# Substitutions in a minibinder against a UspA domain-containing protein

The target is a UspA domain-containing protein from Acetobacteraceae.

Target sequence: MRLLVPSDGSSTAQRAVAFALWLAQDRPTASIVLLNVQNRETLGLSDIDVATENERDLAERQSAKALHGAIKACEEAGIRFEVRSEFGPIGETIERVARDVQPDQIVMGTRGLGRVTGMLFGSTATGVVHRAHVPVTLVRPGMRLPEGARPGRPRNQGTARP

Starting binder sequence: MELELKQGEIIPVENPREFLIELLKLAKKVEVDEEGNNFIVIFPSGGILMFRKEGNNIIILETEELTDEERDKVIDIAEKYLKKNQ

Predicted starting complex, target first:
């Protein structure tokens, strides 16, 4: 089992790593590919910013920072993992890496640290789900489910809502 | 035990992780909360299965527009891991 886990270092991304590790535990052949994607937006660069350093060097430092918690979690779990640091559009890069490493699924957060780091937004997650040829698991904060099986709630299946 | 995936049905499984690994292979998209306990599974057909994991119990919350094939596959997986206590 191989899981592709994009991470921007956010708390939601770290929860996605935790879910992937939970799936992979007790599986000797399991492995995780940790992916961070950087671009000018994630680096906080605008079209008018004057480049004072090599964008590649900045991206590498931000990628290492973003993946630090994920790497530590994988090491502590004793799981096989590899690290990929890429530069480009986030959704397209995730799909490209998925085609390259051939994971059984993608596990990722739906929200990140906004524009400060290599974040994963709802639009990014939607683009990944649309492009992916493998199942995509989205770990999301504030998930709402309908009230389900509660004692004393007889009105269940067959309820139509316009 | 005859499983139907009806709202409120509680499915005791011996290994919820293995159940999830097999179930998620059927999905187009899965949404899960940060605690790893509440799931929305969207199948390639557009059909939806919503459930909660509480320990070794899978609690069916809702199904929407599952095909008969998708429903049968989910039931087959659930039966494979069904806890058989006597």
């Amino acid at each position: 089992m191989r899981l592709l886990v994009p991470s921007d270092g956010s708390s939601t991304a770290q929860r996605a790593v935790a879910f992937a590790l939970w799936l992979a535990q007790d599986r000797p052949t399991a492995s995780i590919v940790l992916l961070n994607v950087q671009n000018r937006e994630t680096l906080g660069l605008s079209d008018i910013d004057v480049a004072t350093e090599n964008e590649r060097d900045l991206a590498e430092r931000q990628s290492a920072k973003a993946l630090h918690g994920a790497i530590k979690a994988c090491e502590e779990a004793g799981i096989r993992f590899e690290v990929r640091s890429e530069f480009g559009p986030i959704g397209e890069t995730i799909e490209r890496v998925a085609r390259d490493v051939q994971p059984d699924q993608i596990v990722m957060g739906t929200r990140g640290l906004g524009r400060v780091t290599g974040m994963l937004f709802g639009s990014t997650a939607t683009g990944v789900v649309h492009r992916a040829h493998v199942p995509v698991t989205l770990v999301r904060p504030g998930m709402r489910l309908p009230e389900g099986a509660r004692p004393g709630r007889p009105r269940n299946q067959g309820t139509a809502r316009p | 035990m005859e499983l139907e995936l009806k709202q409120g049905e509680i499915i005791p499984v011996e290994n919820p992780r293995e159940f999830l690994i097999e179930l998620l292979k059927l999905a187009k998209k899965v949404e899960v909360d940060e605690e790893g306990n509440n799931f929305i599974v969207i199948f390639p057909s557009g059909g939806i299965l919503m459930f909660r994991k509480e320990g070794n119990n899978i609690i069916i919350l809702e199904t929407e527009e599952l095909t008969d094939e998708e429903r049968d596959k989910v039931i087959d997986i659930a039966e494979k891991y069904l806890k058989k206590n006597q």

All structures and binding outcomes here are predictions drawn from a modelled interface, not measurements.

## Round 1: A27M

With A27M in place, predicted binding falls sharply. Binder position 27 lies in a loop and only grazes target P135, whether as alanine or methionine. Elsewhere, binder L24 gains contact with target L23, while binder V30 loses target T137. The longer side chain finds no new partner and may disturb the adjoining strand, though these small shifts do not fully explain the drop. The starting design remains the parent sequence.

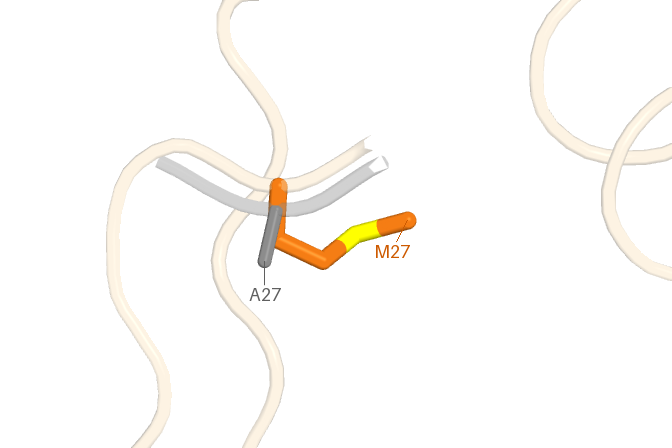
A27M, with no target residue near enough to draw; in all close-ups the old side chain is gray, the new one orange and any target residues blue. Throughout, dashed lines are the polar contacts of just the one model drawn; the description keeps to bonds found in a majority of the models.

## Round 2: A27S

Applied to the parent sequence, A27S is predicted to be roughly neutral for binding. Serine keeps the same marginal contact with target P135. Set beside methionine, this suggests that the loop accepts a small side chain, polar or not, more readily than a large one. A27 is retained.

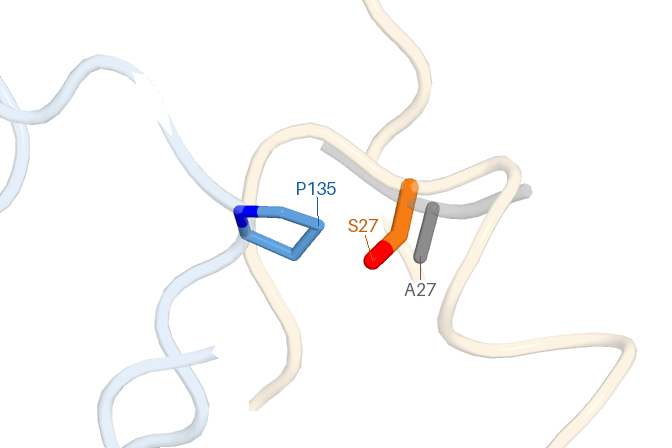
A27S beside target P135.

## Round 3: K6Y and A27L

Versus the parent sequence, the variant with K6Y and A27L is predicted to bind worse. Binder loop position 6 has no lasting target contact as either residue, and L27 only brushes target P135. Binder R17 gains a hydrogen bond to the backbone of target Q25, and binder L24 reaches target L23. Bulk at position 27 may again be the cost, but K6Y cannot be excluded. Neither substitution is kept.

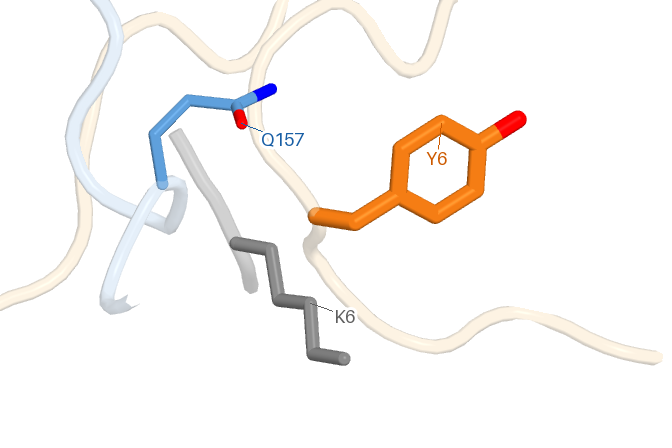
K6Y shown with target Q157.

## Round 4: I21V

The I21V variant of this binder is predicted to bind more tightly than the parent sequence. In the binder's first helix, isoleucine rests against target M1, L23 and R27. Valine keeps M1 and R27 but gives up L23, and binder L24, one turn along, now meets target F19. The shorter, still hydrophobic side chain may let the helix settle more favorably against the target. I21V is carried forward.

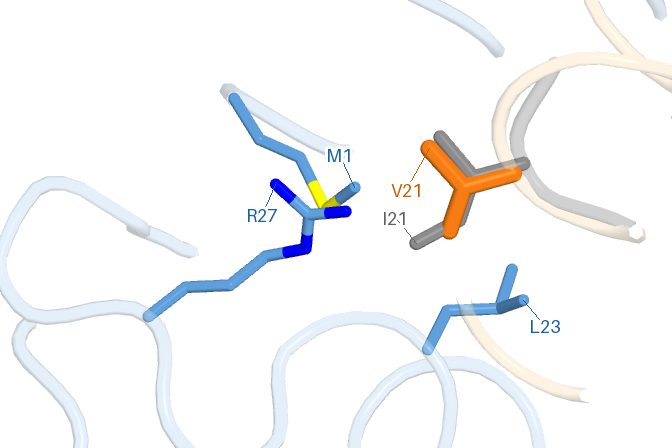
I21V with target M1, L23 and R27.

## Round 5: L61F

The L61F variant is predicted to bind the target better. Leucine, on the binder's fifth strand, touches target L145; phenylalanine keeps that contact and extends to target A149. Binder N38 also gains contact with target M143. The broad aromatic ring probably covers this nonpolar stretch of the target more completely. L61F joins I21V in the parent sequence.

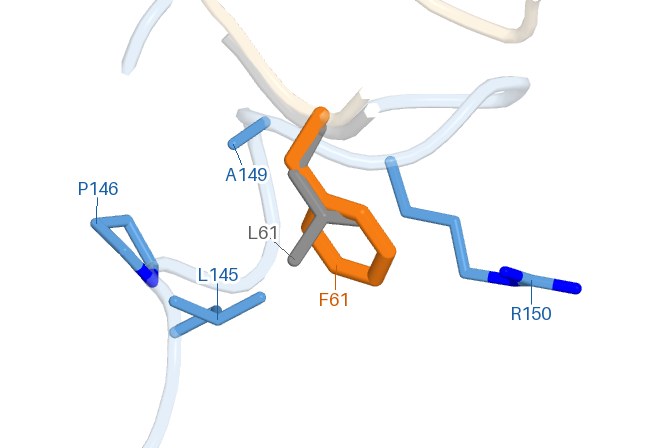
L61F with target L145, P146, A149 and R150.

## Round 6: E31L

When E31L is modelled, the complex is strongly destabilized. Glutamate, on the binder's second strand, forms a salt bridge with target R140. Leucine exchanges this for nonpolar contacts with target M119, F121 and L138, and binder N38 loses target M143. The added hydrophobic packing apparently cannot make up for depriving the arginine of a polar partner. E31 is retained.

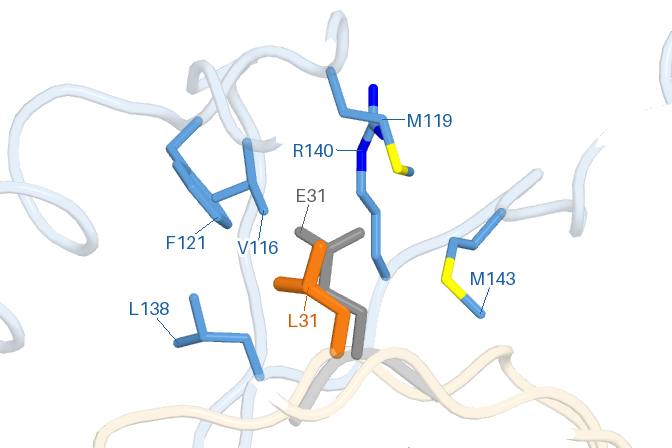
E31L among target residues including M119, F121, L138 and R140.

## Round 7: R17K and K28V

With R17K and K28V in place, predicted binding falls steeply. In the first helix, binder R17 lies against target W22, L23 and Q25, hydrogen-bonds to Q25 and forms a salt bridge with D26. Lysine keeps W22 and L23 and bonds to the Q25 backbone, but lacks the salt bridge. On the second strand, binder V28 preserves the backbone pairing with target V136.

Binder V21 also loses target R27, and binder L24 loses target F19. A loosened helix is plausible, but the effects of the two substitutions cannot be separated. Both are discarded.

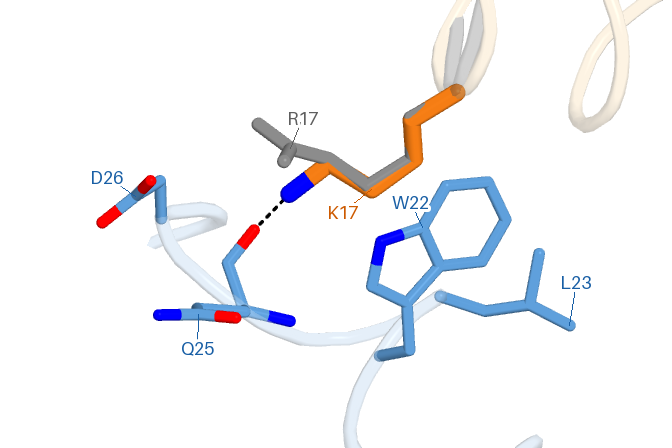
R17K with target W22, L23, Q25 and D26.

## Round 8: L24F

Applied to the parent sequence, L24F leaves predicted binding about the same. Leucine in the binder's first helix contacts target F19, and phenylalanine adds target L23. Binder K28 also gains a hydrogen bond to the backbone of target V129. The ring appears to fit this hydrophobic site, yet the extra contacts bring no clear advantage, and the parent sequence is unchanged.

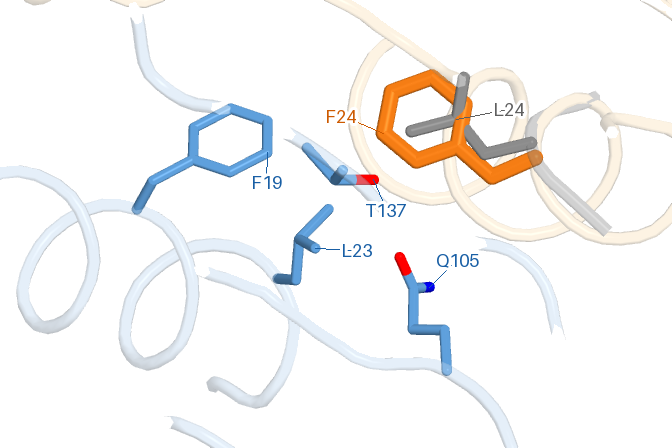
L24F with target F19, L23, Q105 and T137.

## Round 9: F51K

Versus the parent sequence, F51K is predicted to bind far worse. Phenylalanine on the binder's fourth strand makes only glancing contact with target L145. The lysine variant cannot be placed reliably on the target, so there are no new contacts to interpret. One possibility is that F51 supports the binder's own hydrophobic core, where a charge would be costly. F51 is retained.

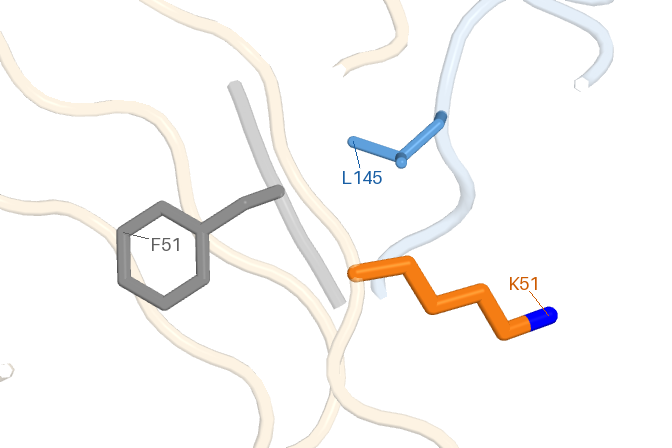
F51K shown with target L145.

## Round 10: R17H

The R17H variant of this binder is expected to bind less tightly than the parent sequence. Histidine still lies against target W22, L23 and Q25 and hydrogen-bonds to the backbones of W22 and L23, while binder K28 gains bonds to the backbones of target V129 and A132. However, the hydrogen bond to target Q25 and the salt bridge with D26 disappear. Lysine also lost that bridge, suggesting that it depends on arginine's reach as well as its charge. R17 stays.

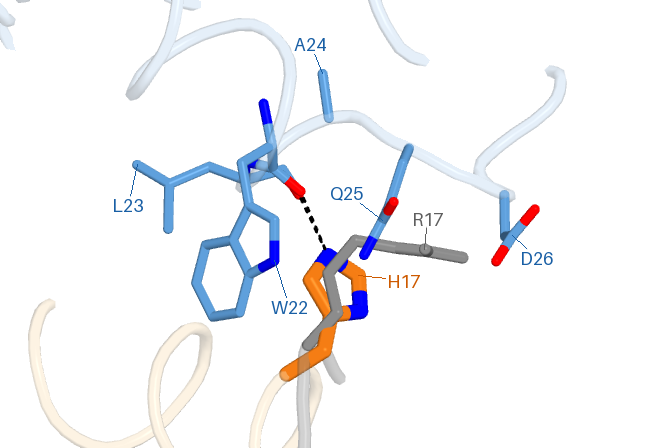
R17H with target W22, L23, A24, Q25 and D26.

## Round 11: L24F and K29A

The variant with L24F and K29A is predicted to bind the target better. Binder F24 again contacts target F19 and L23. On the second strand, alanine keeps the contact that K29 made with target V129 but loses target L138. Neighboring binder K28 now rests against V129 and hydrogen-bonds to its backbone, and binder E34 gains a salt bridge with target R15.

Because L24F alone was neutral in the same parent sequence, the gain points to K29A, by itself or in cooperation with F24. Removing a long, charged side chain may help the strand seat. Both substitutions are carried forward.

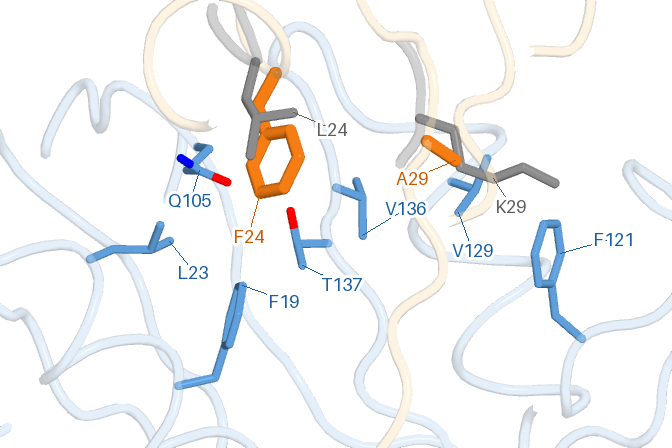
L24F and K29A with target residues including F19, L23, F121 and V129.

## Round 12: I48Q

When I48Q is modelled, the stability of the complex is essentially unaffected. Isoleucine on the binder's fourth strand only skims target T117, and glutamine has no persistent target partner. Binder I42 loses contact with target F121 at no evident cost. Position 48 seems peripheral to the interface, and the substitution is not adopted.

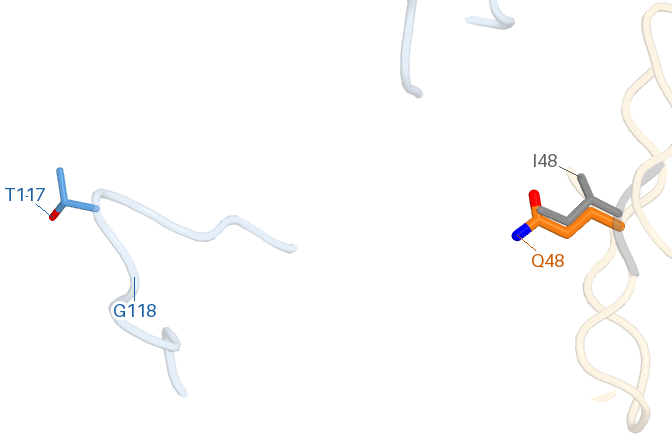
I48Q with target T117 and G118.

## Round 13: F39R and F61M

With F39R and F61M in place, predicted binding drops sharply. Binder F39, on the third strand, sits against target F19, whereas arginine only grazes F19 and W22. Binder M61 fails to keep the contacts that phenylalanine made with target L145 and A149.

The surroundings shift too. Binder D33 moves from target M143 to R140, and binder E34 gains hydrogen bonds to the target backbone at R140 and G142. Binder F24 and V30 lose target L23 and T137, respectively. Removing either aromatic ring could explain the decline, and neither substitution is kept.

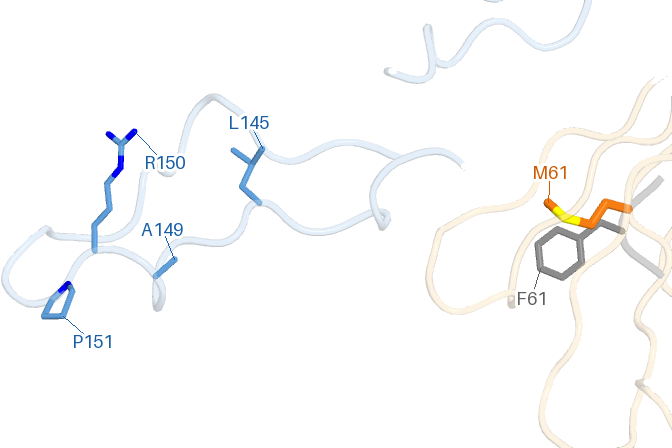
F61M with target L145, A149, R150 and P151.

## Round 14: E31Q

Applied to the parent sequence, E31Q is computed to be about neutral for binding. Glutamine keeps the contact with target F121 and replaces the salt bridge to target R140 with a hydrogen bond. Together with E31L, this suggests that R140 needs a polar partner here, though not necessarily a charged one. E31 remains in place.

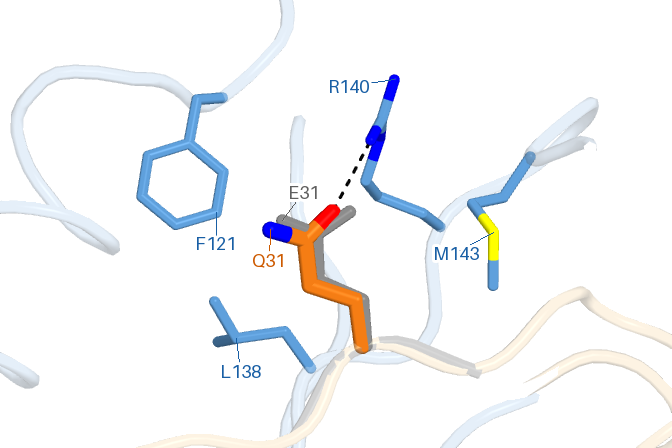
E31Q with target F121, L138, R140 and M143.

## Round 15: F24Y

Versus the parent sequence, F24Y is predicted to bind far worse. Tyrosine retains target F19 and L23 and reaches target Q105, but binder V30 loses contact with target T137. Since leucine and phenylalanine are both accepted here, the added hydroxyl may crowd the site or become buried without a good hydrogen-bond partner. F24 is retained.

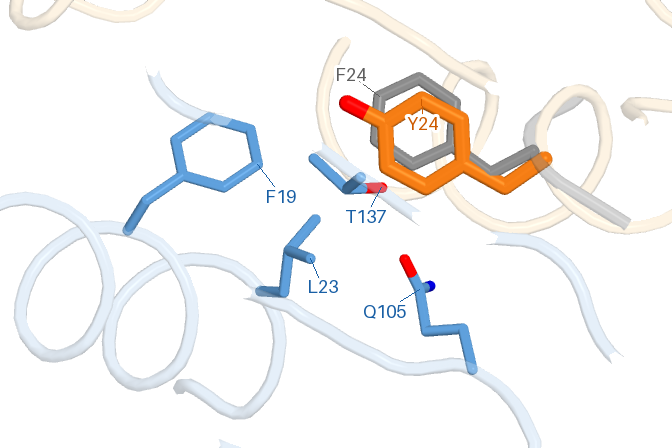
F24Y with target F19, L23, Q105 and T137.

## Round 16: E34D

The E34D variant of this binder is predicted to bind about as tightly as the parent sequence. Both acids touch target R15 and P141 and form a salt bridge with R15. The binder loop holding this position can probably adjust to the shorter side chain, preserving the charge pair. The parent sequence keeps E34.

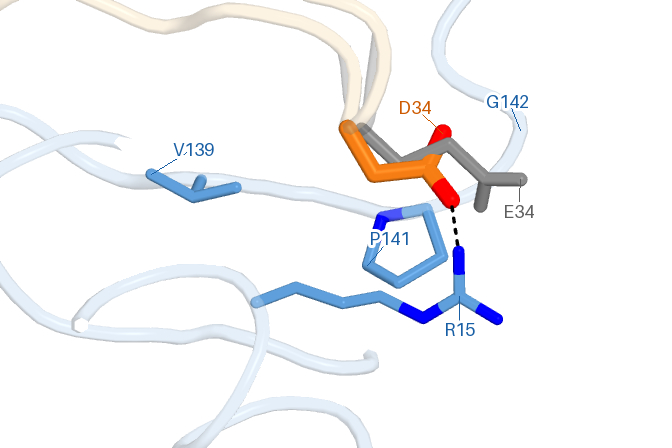
E34D with target R15, V139, P141 and G142.

## Round 17: V30Y

The V30Y variant is predicted to bind the target much worse. Binder V30, on the second strand, pairs through its backbone with target V136 and L138 and touches T137. Tyrosine preserves these interactions and adds hydrogen bonds to target Q105 and T137. Binder E31 gains target L138, while binder E34 trades its salt bridge with target R15 for a bond to the G142 backbone. The large ring may strain the fit along the paired strands. V30 stays.

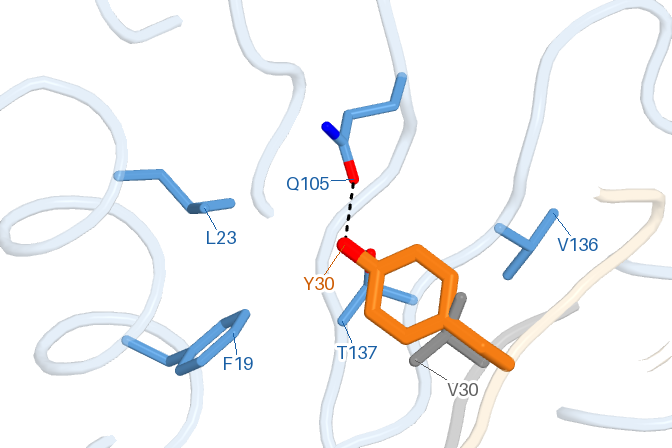
V30Y with target F19, L23, Q105, V136 and T137.

## Round 18: V30R

When V30R is modelled, the complex is strongly destabilized. Arginine keeps the backbone pairing, hydrogen-bonds to target Q105 and T137, and lies against V136 as well as T137. However, binder F24 loses target L23, and binder K28 no longer rests against target V129. As with tyrosine, new hydrogen bonds apparently fail to offset a large polar group in a site suited to valine. The substitution is discarded.

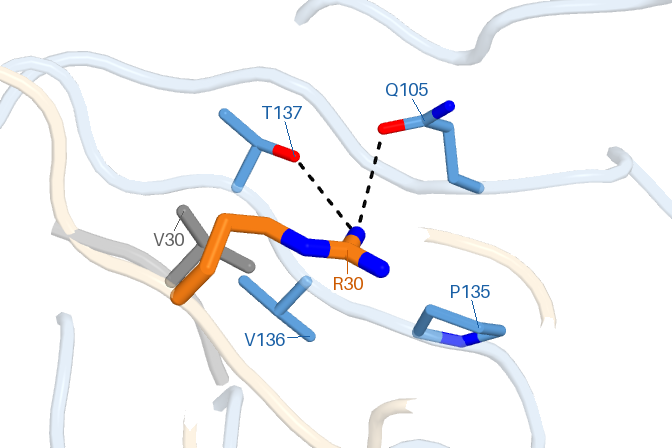
V30R with target Q105, P135, V136 and T137.

## Final design and target preferences

The best design overall comes from round 11 and carries I21V, L24F, K29A and L61F. It is predicted to bind far better than the starting design, and its interface is modelled with confidence.

Final binder sequence: MELELKQGEIIPVENPREFLVELFKLAKAVEVDEEGNNFIVIFPSGGILMFRKEGNNIIIFETEELTDEERDKVIDIAEKYLKKNQ

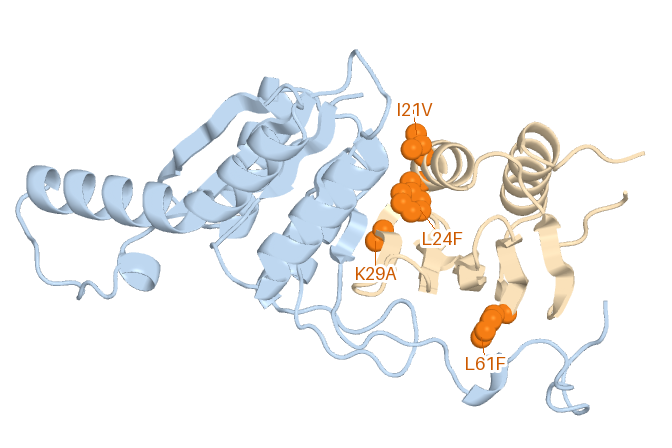
The whole final complex, with the target pale blue, the binder pale orange and the side chains that differ from the start as orange spheres.

The predictions favor a binder strand whose backbone at positions 28, 30 and 32 pairs with target V136, L138 and R140. Along it, they prefer alanine to lysine at 29, at least alongside F24, and a compact valine at 30. Position 31 calls for glutamate or glutamine facing target R140, and either acid at loop position 34 can pair with target R15.

On the binder helix, the models favor arginine at 17 to reach target D26, valine at 21 against target M1 and R27, and a nonpolar residue at 24 against target F19 and L23. Binder V32 and F39 also cover F19. Across the binder's sheet, phenylalanine at 61 is the preferred partner for target L145 and A149.

The predictions argue against bulk at binder position 27, large polar side chains at 30, tyrosine at 24, leucine at 31, lysine at 51, and removing the rings at 39 and 61 together. Added contacts alone are a poor guide: the favored side chains fit the available space while leaving the strand pairing, hydrophobic packing and polar partnerships intact.